# Reviewing minibinder substitutions against a DUF4864 protein

The target was a DUF4864 domain-containing protein from Frankiaceae bacterium.

Target sequence: MTESGSSTPSTGPVAPSPALSPSAVVLAQLEGLRFEPSDGDGAGPGMLSVWAFASPGNREATGPVDRFASMLRSPLYRGLLEHRAAQLGPPRVMGEQAQQEVLVLTADDRTMGFTWVLGRQSDPPYAGCWMTDGVLRHPEEGER

Starting minibinder: MRIVIEDPDYDIREFLERLRRLLEEYEKNPGWFPSPELRRAEIRFLERLIARVEARLEAEEAA

Here is the predicted structure of the unmutated complex.
Amino acid sequence: MTESGSSTPSTGPVAPSPALSPSAVVLAQLEGLRFEPSDGDGAGPGMLSVWAFASPGNREATGPVDRFASMLRSPLYRGLLEHRAAQLGPPRVMGEQAQQEVLVLTADDRTMGFTWVLGRQSDPPYAGCWMTDGVLRHPEEGER
Amino acid sequence: MRIVIEDPDYDIREFLERLRRLLEEYEKNPGWFPSPELRRAEIRFLERLIARVEARLEAEEAA
């Protein structure tokens, strides 16, 4: 219960839920990133949607959220921001790990590949939820 | 053995080789990351993932 007396936060982006498939988790994150300005500062709403699905271990390694945002604005990941299109490959599930390949057309018309690595959580508060343990960016042909 | 591969077209050896190549690229390219600390975090994640995939491959070959 908040001090303001508000009993319910406003409806926001999709949150972790055991009902969400690995692909649904990734799609929610991609939708947020599609509308995150490339030239912004800090964590806007799109980056907060990605952060919401970051597993506890991922958050501990890359947090707090402003540090996480700097990673998303880095050369490694910035192609996700304001992307023009994304195409998901088939998800691959291996026990409590899932992998979701994504092909992205960036705002500057480059094609970049990513793999979301998801872990199904066993402990509260996210028991049963697929959450992001990490995102791998595929090397581009000719990239130094 | 409790390791289950749920995608019959999944090629764990190809995935492992891609991960190893990516680790080499991350090690060669510190400028891809906003800080040495975040680079180290990503490298640790990748190293742990590689080890987990190696263990699964060994379990499959022993079966």

All structures and binding effects described here were inferred by computation, not observed in experiments.

## E37K/R56L

With E37K/R56L, computed binding went down from the starting design. Binder R56, in helix 2, had packed against target M94 and hydrogen-bonded to its backbone, a bond leucine's side chain cannot make. K37 put a positive charge near target R67. Either may have hurt, but the variant could not be placed reliably.

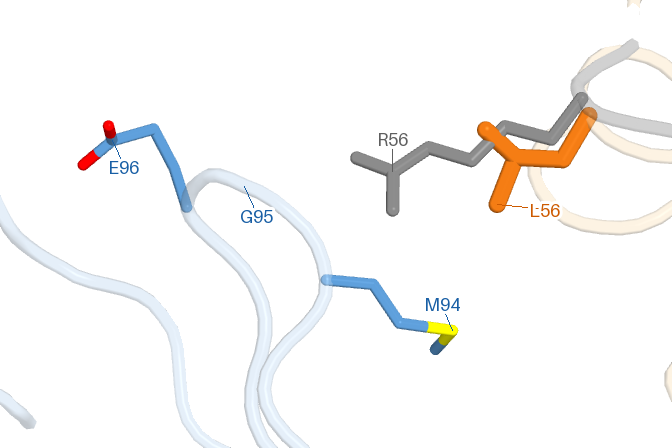
R56L near target M94, G95 and E96, with the old side chain gray, the new one orange and target residues blue. Here and below, any dashes link polar atoms that lie close in one sampled model; some don't hold up in repeat predictions, and the text doesn't count them.

## L19T/F33T

L19T/F33T brought a large predicted loss. Binder loop residue F33 had rested against target M71 and L76, while L19 only grazed target L136. The new binding geometry was uncertain, but small, polar threonine probably covered these hydrophobic residues poorly.

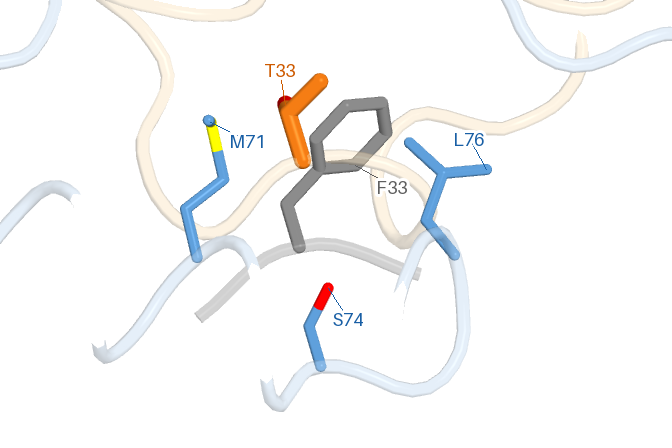
F33T beside target M71, S74 and L76.

## L22Q/F33L/R56K

The L22Q/F33L/R56K variant underperformed the running best in silico. Binder L22, in helix 1, had lain against target L136 and P139, nonpolar partners that presumably suited glutamine less. The ring at 33 and the guanidinium at 56 also disappeared, and no dependable model showed which mattered.

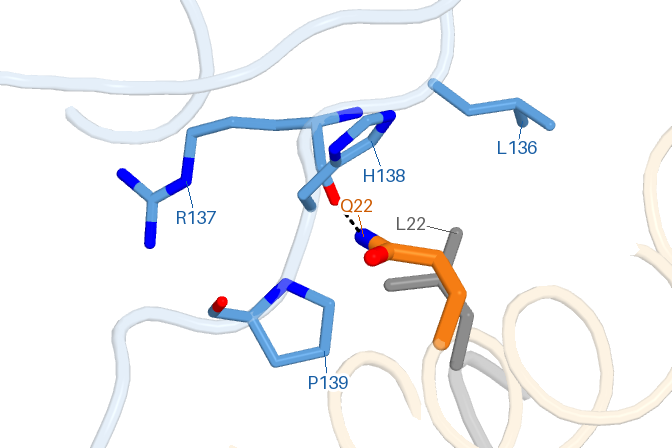
L22Q with target L136, R137, H138 and P139.

## Y10F/R56L

Y10F/R56L lowered computed binding. Binder Y10, in a loop, had packed against target R92 and M94, and phenylalanine kept its ring without the hydroxyl. R56L again removed the side chain that bonded to the M94 backbone, a possible cause, though the new contacts were unresolved.

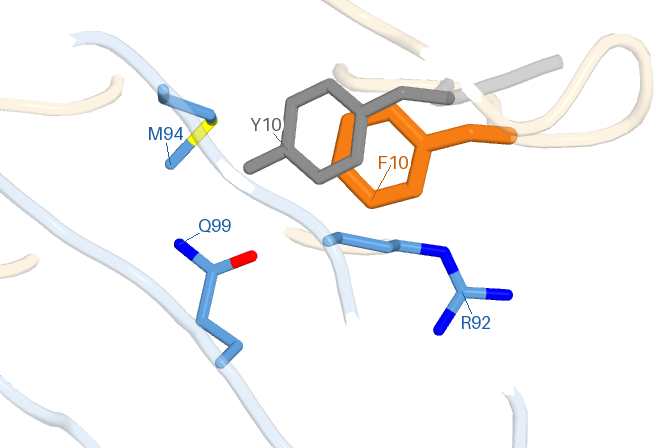
Y10F near target R92, M94 and Q99.

## R18A/Y26N/W32Y

R18A/Y26N/W32Y underperformed heavily in silico. Binder R18 had formed a salt bridge with target E101. Binder Y26 and W32 had both leaned on target L76, with W32 also making backbone-mediated hydrogen bonds to S74 and L76. Shrinking both aromatics may have loosened the hold on this target loop, but the variant's position remained uncertain.

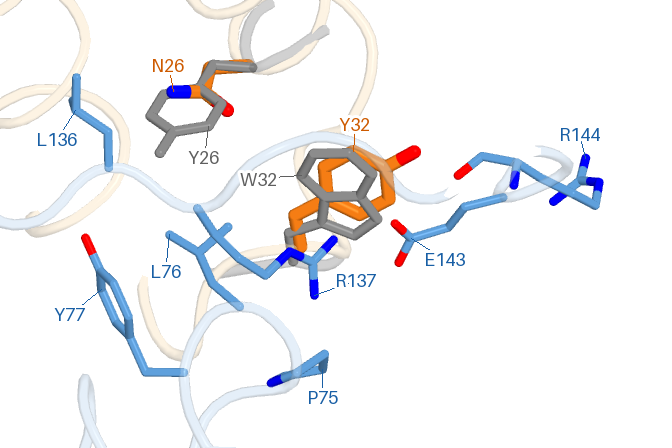
W32Y and Y26N, laid onto the earlier design's pose, near target P75, L76, Y77 and R137.

## I12R/E25Q/L38F

A predicted loss followed I12R/E25Q/L38F. Binder I12 and E25 had made little or no contact, whereas L38, in helix 2, had nestled among the target's helical T62, R67 and M71. Phenylalanine may have fitted that space poorly, although no trustworthy complex emerged to show it.

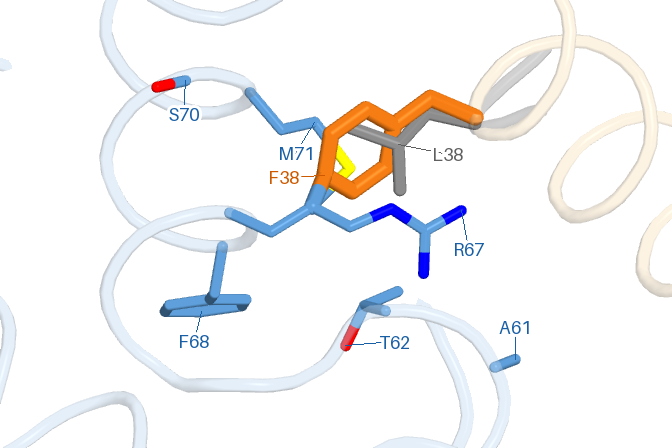
L38F among target T62, R67, S70 and M71.

## F33Y/R56F

Computed binding fell with F33Y/R56F. Tyrosine added a hydroxyl to the binder ring that had touched target M71 and L76, and F56 could not donate arginine's hydrogen bond to M94. Both were plausible costs, which the uncertain model could not separate.

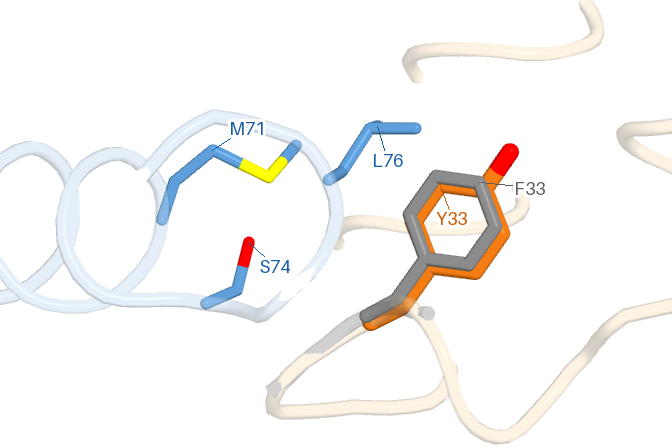
F33Y next to target M71, S74 and L76.

## R18H/L22E/R56I

For R18H/L22E/R56I, the predicted loss was large. E22 introduced a charge where binder L22 had met target L136 and P139, probably a poor match. The arginines that had reached target E101 and M94 were replaced too, and the resulting interface could not be determined.

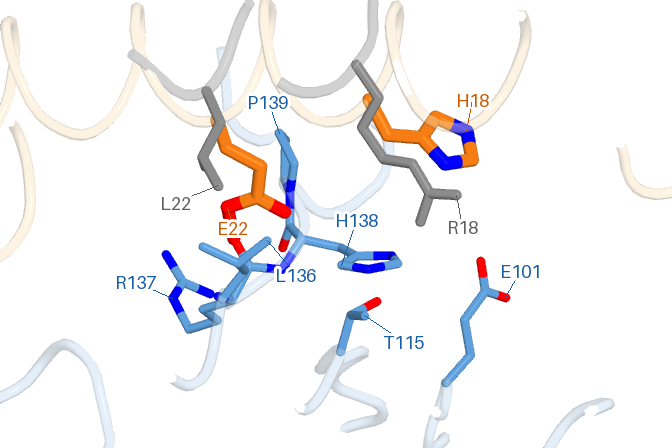
L22E and R18H near target E101, L136, H138 and P139.

## F33Y/E42L

F33Y/E42L sent computed binding sharply down. Binder E42, in helix 2, had packed against target M71 and hydrogen-bonded to Y77. Leucine cannot form that bond, which may explain the steeper drop than with F33Y/R56F, though no reliable placement was found here either.

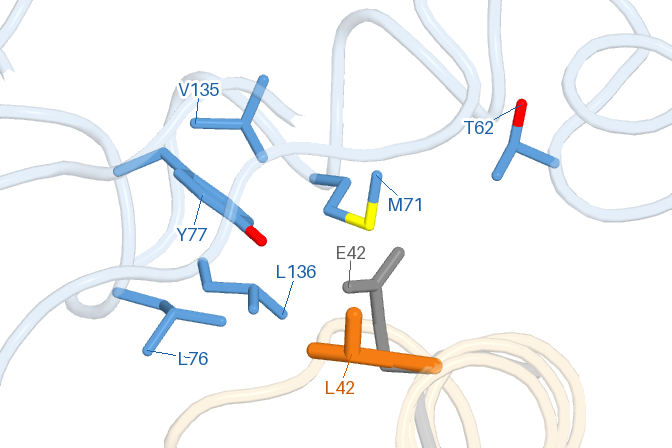
E42L with target T62, M71, L76 and Y77.

## P34L/V53L

P34L/V53L underperformed in silico, so the starting design remained the running best. Binder P34 had fitted against target S70, M71 and S74, while V53 had no persistent partner. Replacing rigid proline may have altered the shape of the binder loop, but the variant's contacts were unclear.

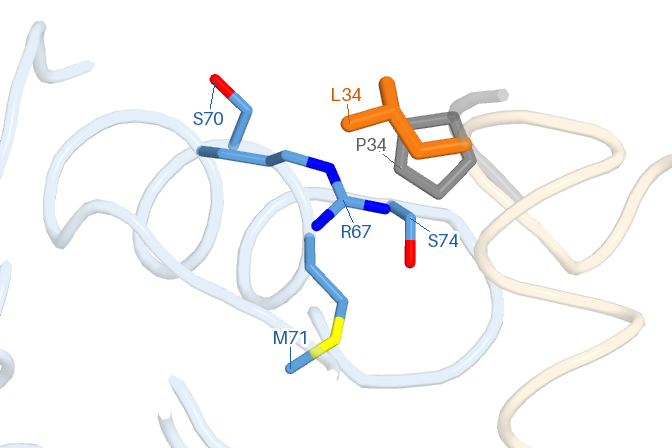
P34L beside target R67, S70, M71 and S74.

## I5S/R18F

I5S/R18F outperformed the starting design by a wide margin in silico and became the running best. Binder F18, in helix 1, exchanged the salt bridge to target E101 for packing against L136, H138 and P139. S5 lost the contact that I5 had made with target M94. The ring's coverage of a largely nonpolar patch was the likelier source of the gain, although neither substitution was tried alone.

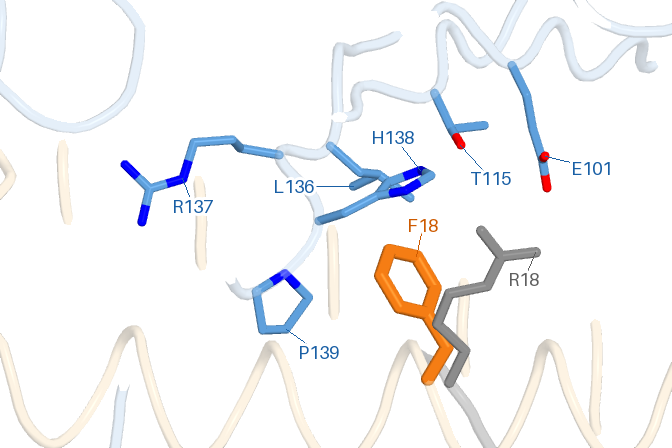
R18F near target E101, L136, H138 and P139.

## W32N/R56I

Adding W32N/R56I produced a large predicted loss, and neither was kept. Binder N32 still touched target L76, but the backbone-mediated hydrogen bonds to S74 and L76 were gone. Since asparagine has the same backbone atoms, tryptophan's bulk may have held the loop in place. I56 packed against target M94, which R56 had only brushed in the running best, but this did not rescue the variant.

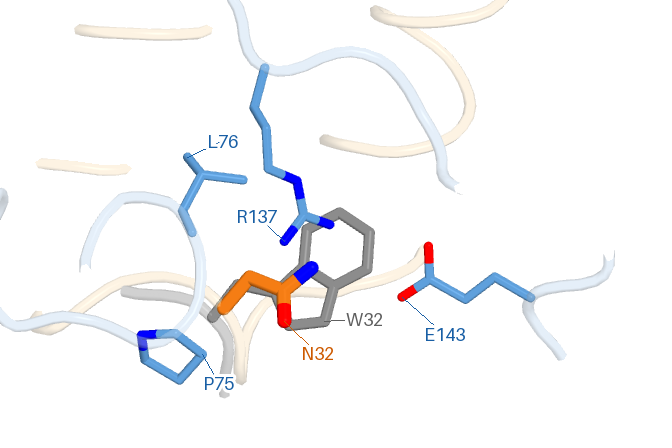
W32N with target P75, L76, R137 and E143.

## M1R/D7E/E37D

Computed binding went up with M1R/D7E/E37D, and all three were carried forward. Binder D37, in helix 2, formed a salt bridge with target R67, which the longer E37 had scarcely reached. R1 and E7 lost their predecessors' contacts with target G95 and, marginally, R92. A better-placed carboxylate was a reasonable explanation, consistent with the earlier loss involving E37K, but it was not isolated.

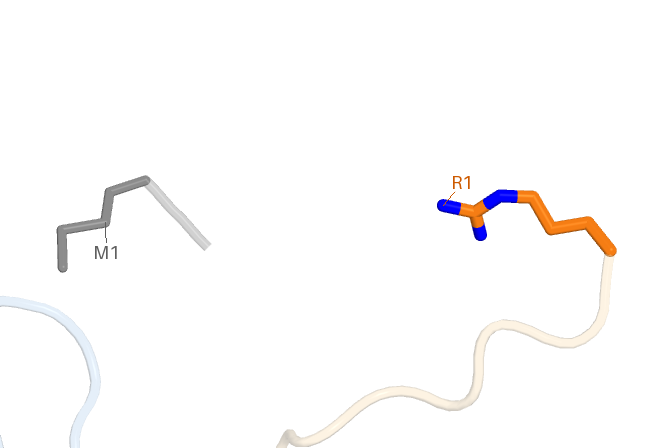
M1R, with the old binder laid onto the new pose and no target residue close enough to draw.

## E25A/L49Y

E25A/L49Y fell far below the running best in silico. Binder Y49, in helix 2, kept leucine's contact with target V117, added Q97 and L136, and hydrogen-bonded to Q99. Elsewhere, binder A41 met target A61, while binder F18 lost L136. Position 25 had no stable target contact before or after. The contacts did not explain the loss.

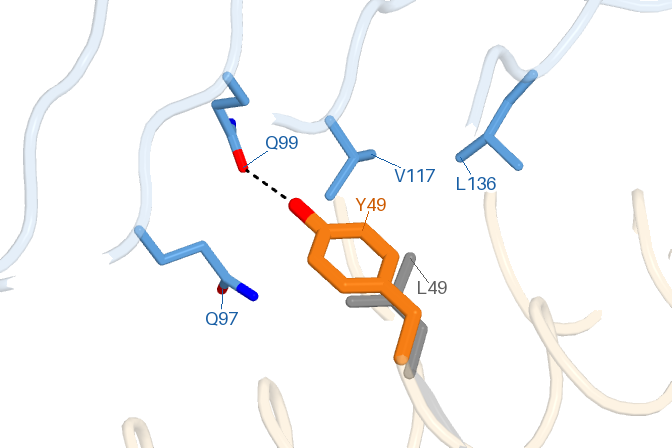
L49Y among target Q97, Q99, V117 and L136.

## F15M/L38I/E42I

With F15M/L38I/E42I, computed binding dropped steeply. Binder M15 preserved the contact with target Q99, but I38 lost target T62 and I42 lost the hydrogen bond to Y77. Binder F33 also came away from target M71. The two β-branched side chains probably fitted this region less well, and the missing Y77 bond echoed E42L.

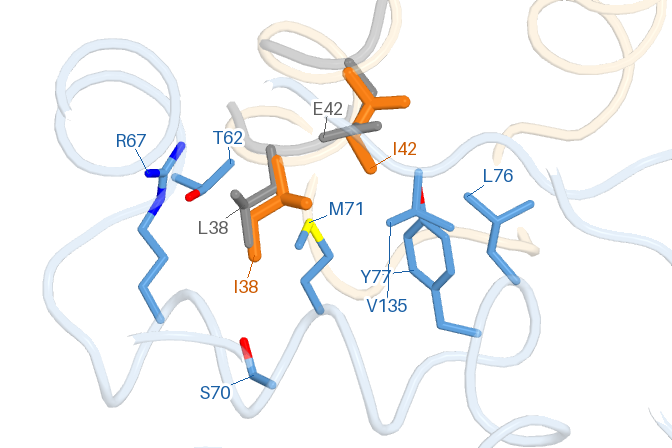
L38I and E42I near target T62, R67, M71 and Y77.

## Y10L/F33P/F45W

Y10L/F33P/F45W gave a large predicted loss. Binder F45, in helix 2, had lain across the target's strand residues V117, D133, G134 and L136, where tryptophan may have been too bulky. The other substitutions removed the rings facing target R92 and M71/L76. With no credible bound arrangement, the cause stayed open.

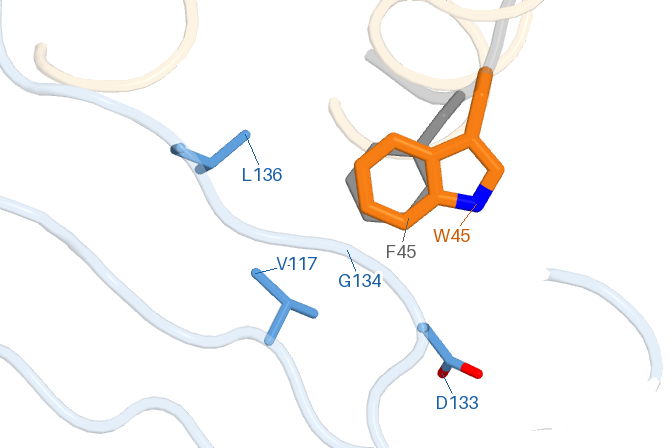
F45W, laid onto the earlier design's pose, with target V117, D133, G134 and L136.

## L22I/L49Y

L22I/L49Y delivered a predicted gain and became the running best. Binder I22 retained the packing against target L136 and P139, while Y49 packed against V117 and L136 and hydrogen-bonded to Q99. Binder Y26 gained a hydrogen bond to the target R137 backbone, although F18 lost L136 and W32 lost E143.

L49Y had made similar contacts in the much poorer E25A/L49Y variant, so it could not simply take the credit. E25A may have been costly, or I22 may have helped accommodate the tyrosine.

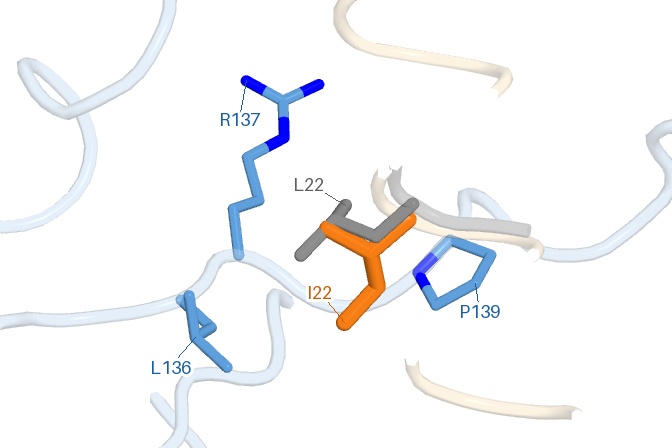
L22I beside target L136, R137 and P139.

## The final design

The best design overall carried M1R/I5S/D7E/R18F/L22I/E37D/L49Y. It far outperformed the starting design in silico, and its interface was predicted with confidence.

Final minibinder: RRIVSEEPDYDIREFLEFLRRILEEYEKNPGWFPSPDLRRAEIRFLERYIARVEARLEAEEAA

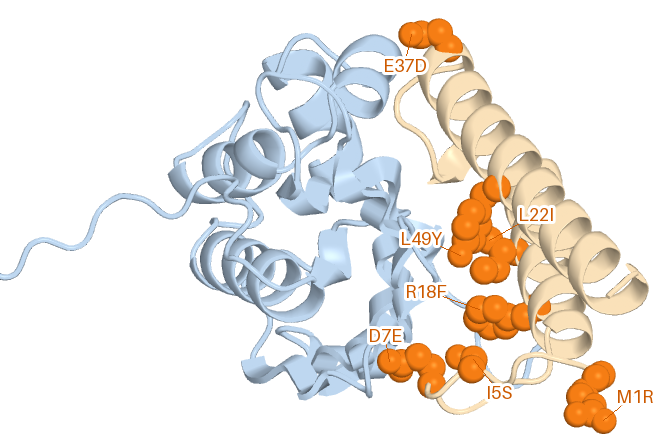
The whole final complex, with the target pale blue, the binder pale orange and side chains that differ from the start as orange spheres.

## What the target wants from a binder

Every variant combined substitutions, so these preferences are inferences. The predictions favored hydrophobic coverage of target V117, L136, H138 and P139, supplied by binder F18, I22, F45, L46 and Y49. Position 18 suited an aromatic ring and position 22 an aliphatic side chain. Y49 added a hydrogen bond to target Q99, but its value depended on the accompanying substitution.

Around target M71, S74 and L76, the predictions favored keeping binder Y26, W32, F33 and P34, with L38 against the target's helical residues. The preferred polar contacts were binder D37 with target R67 and binder E42 with target Y77. Binder R56 was also worth keeping: it ended up packed against target M94 and hydrogen-bonded to Q97, and every variant replacing it underperformed in silico.

The predictions argued against polar residues at binder position 22, nonpolar ones at 42, smaller side chains at 32, and replacing F33, L38 or F45. The contacts made by binder positions 1, 5 and 7 appeared dispensable.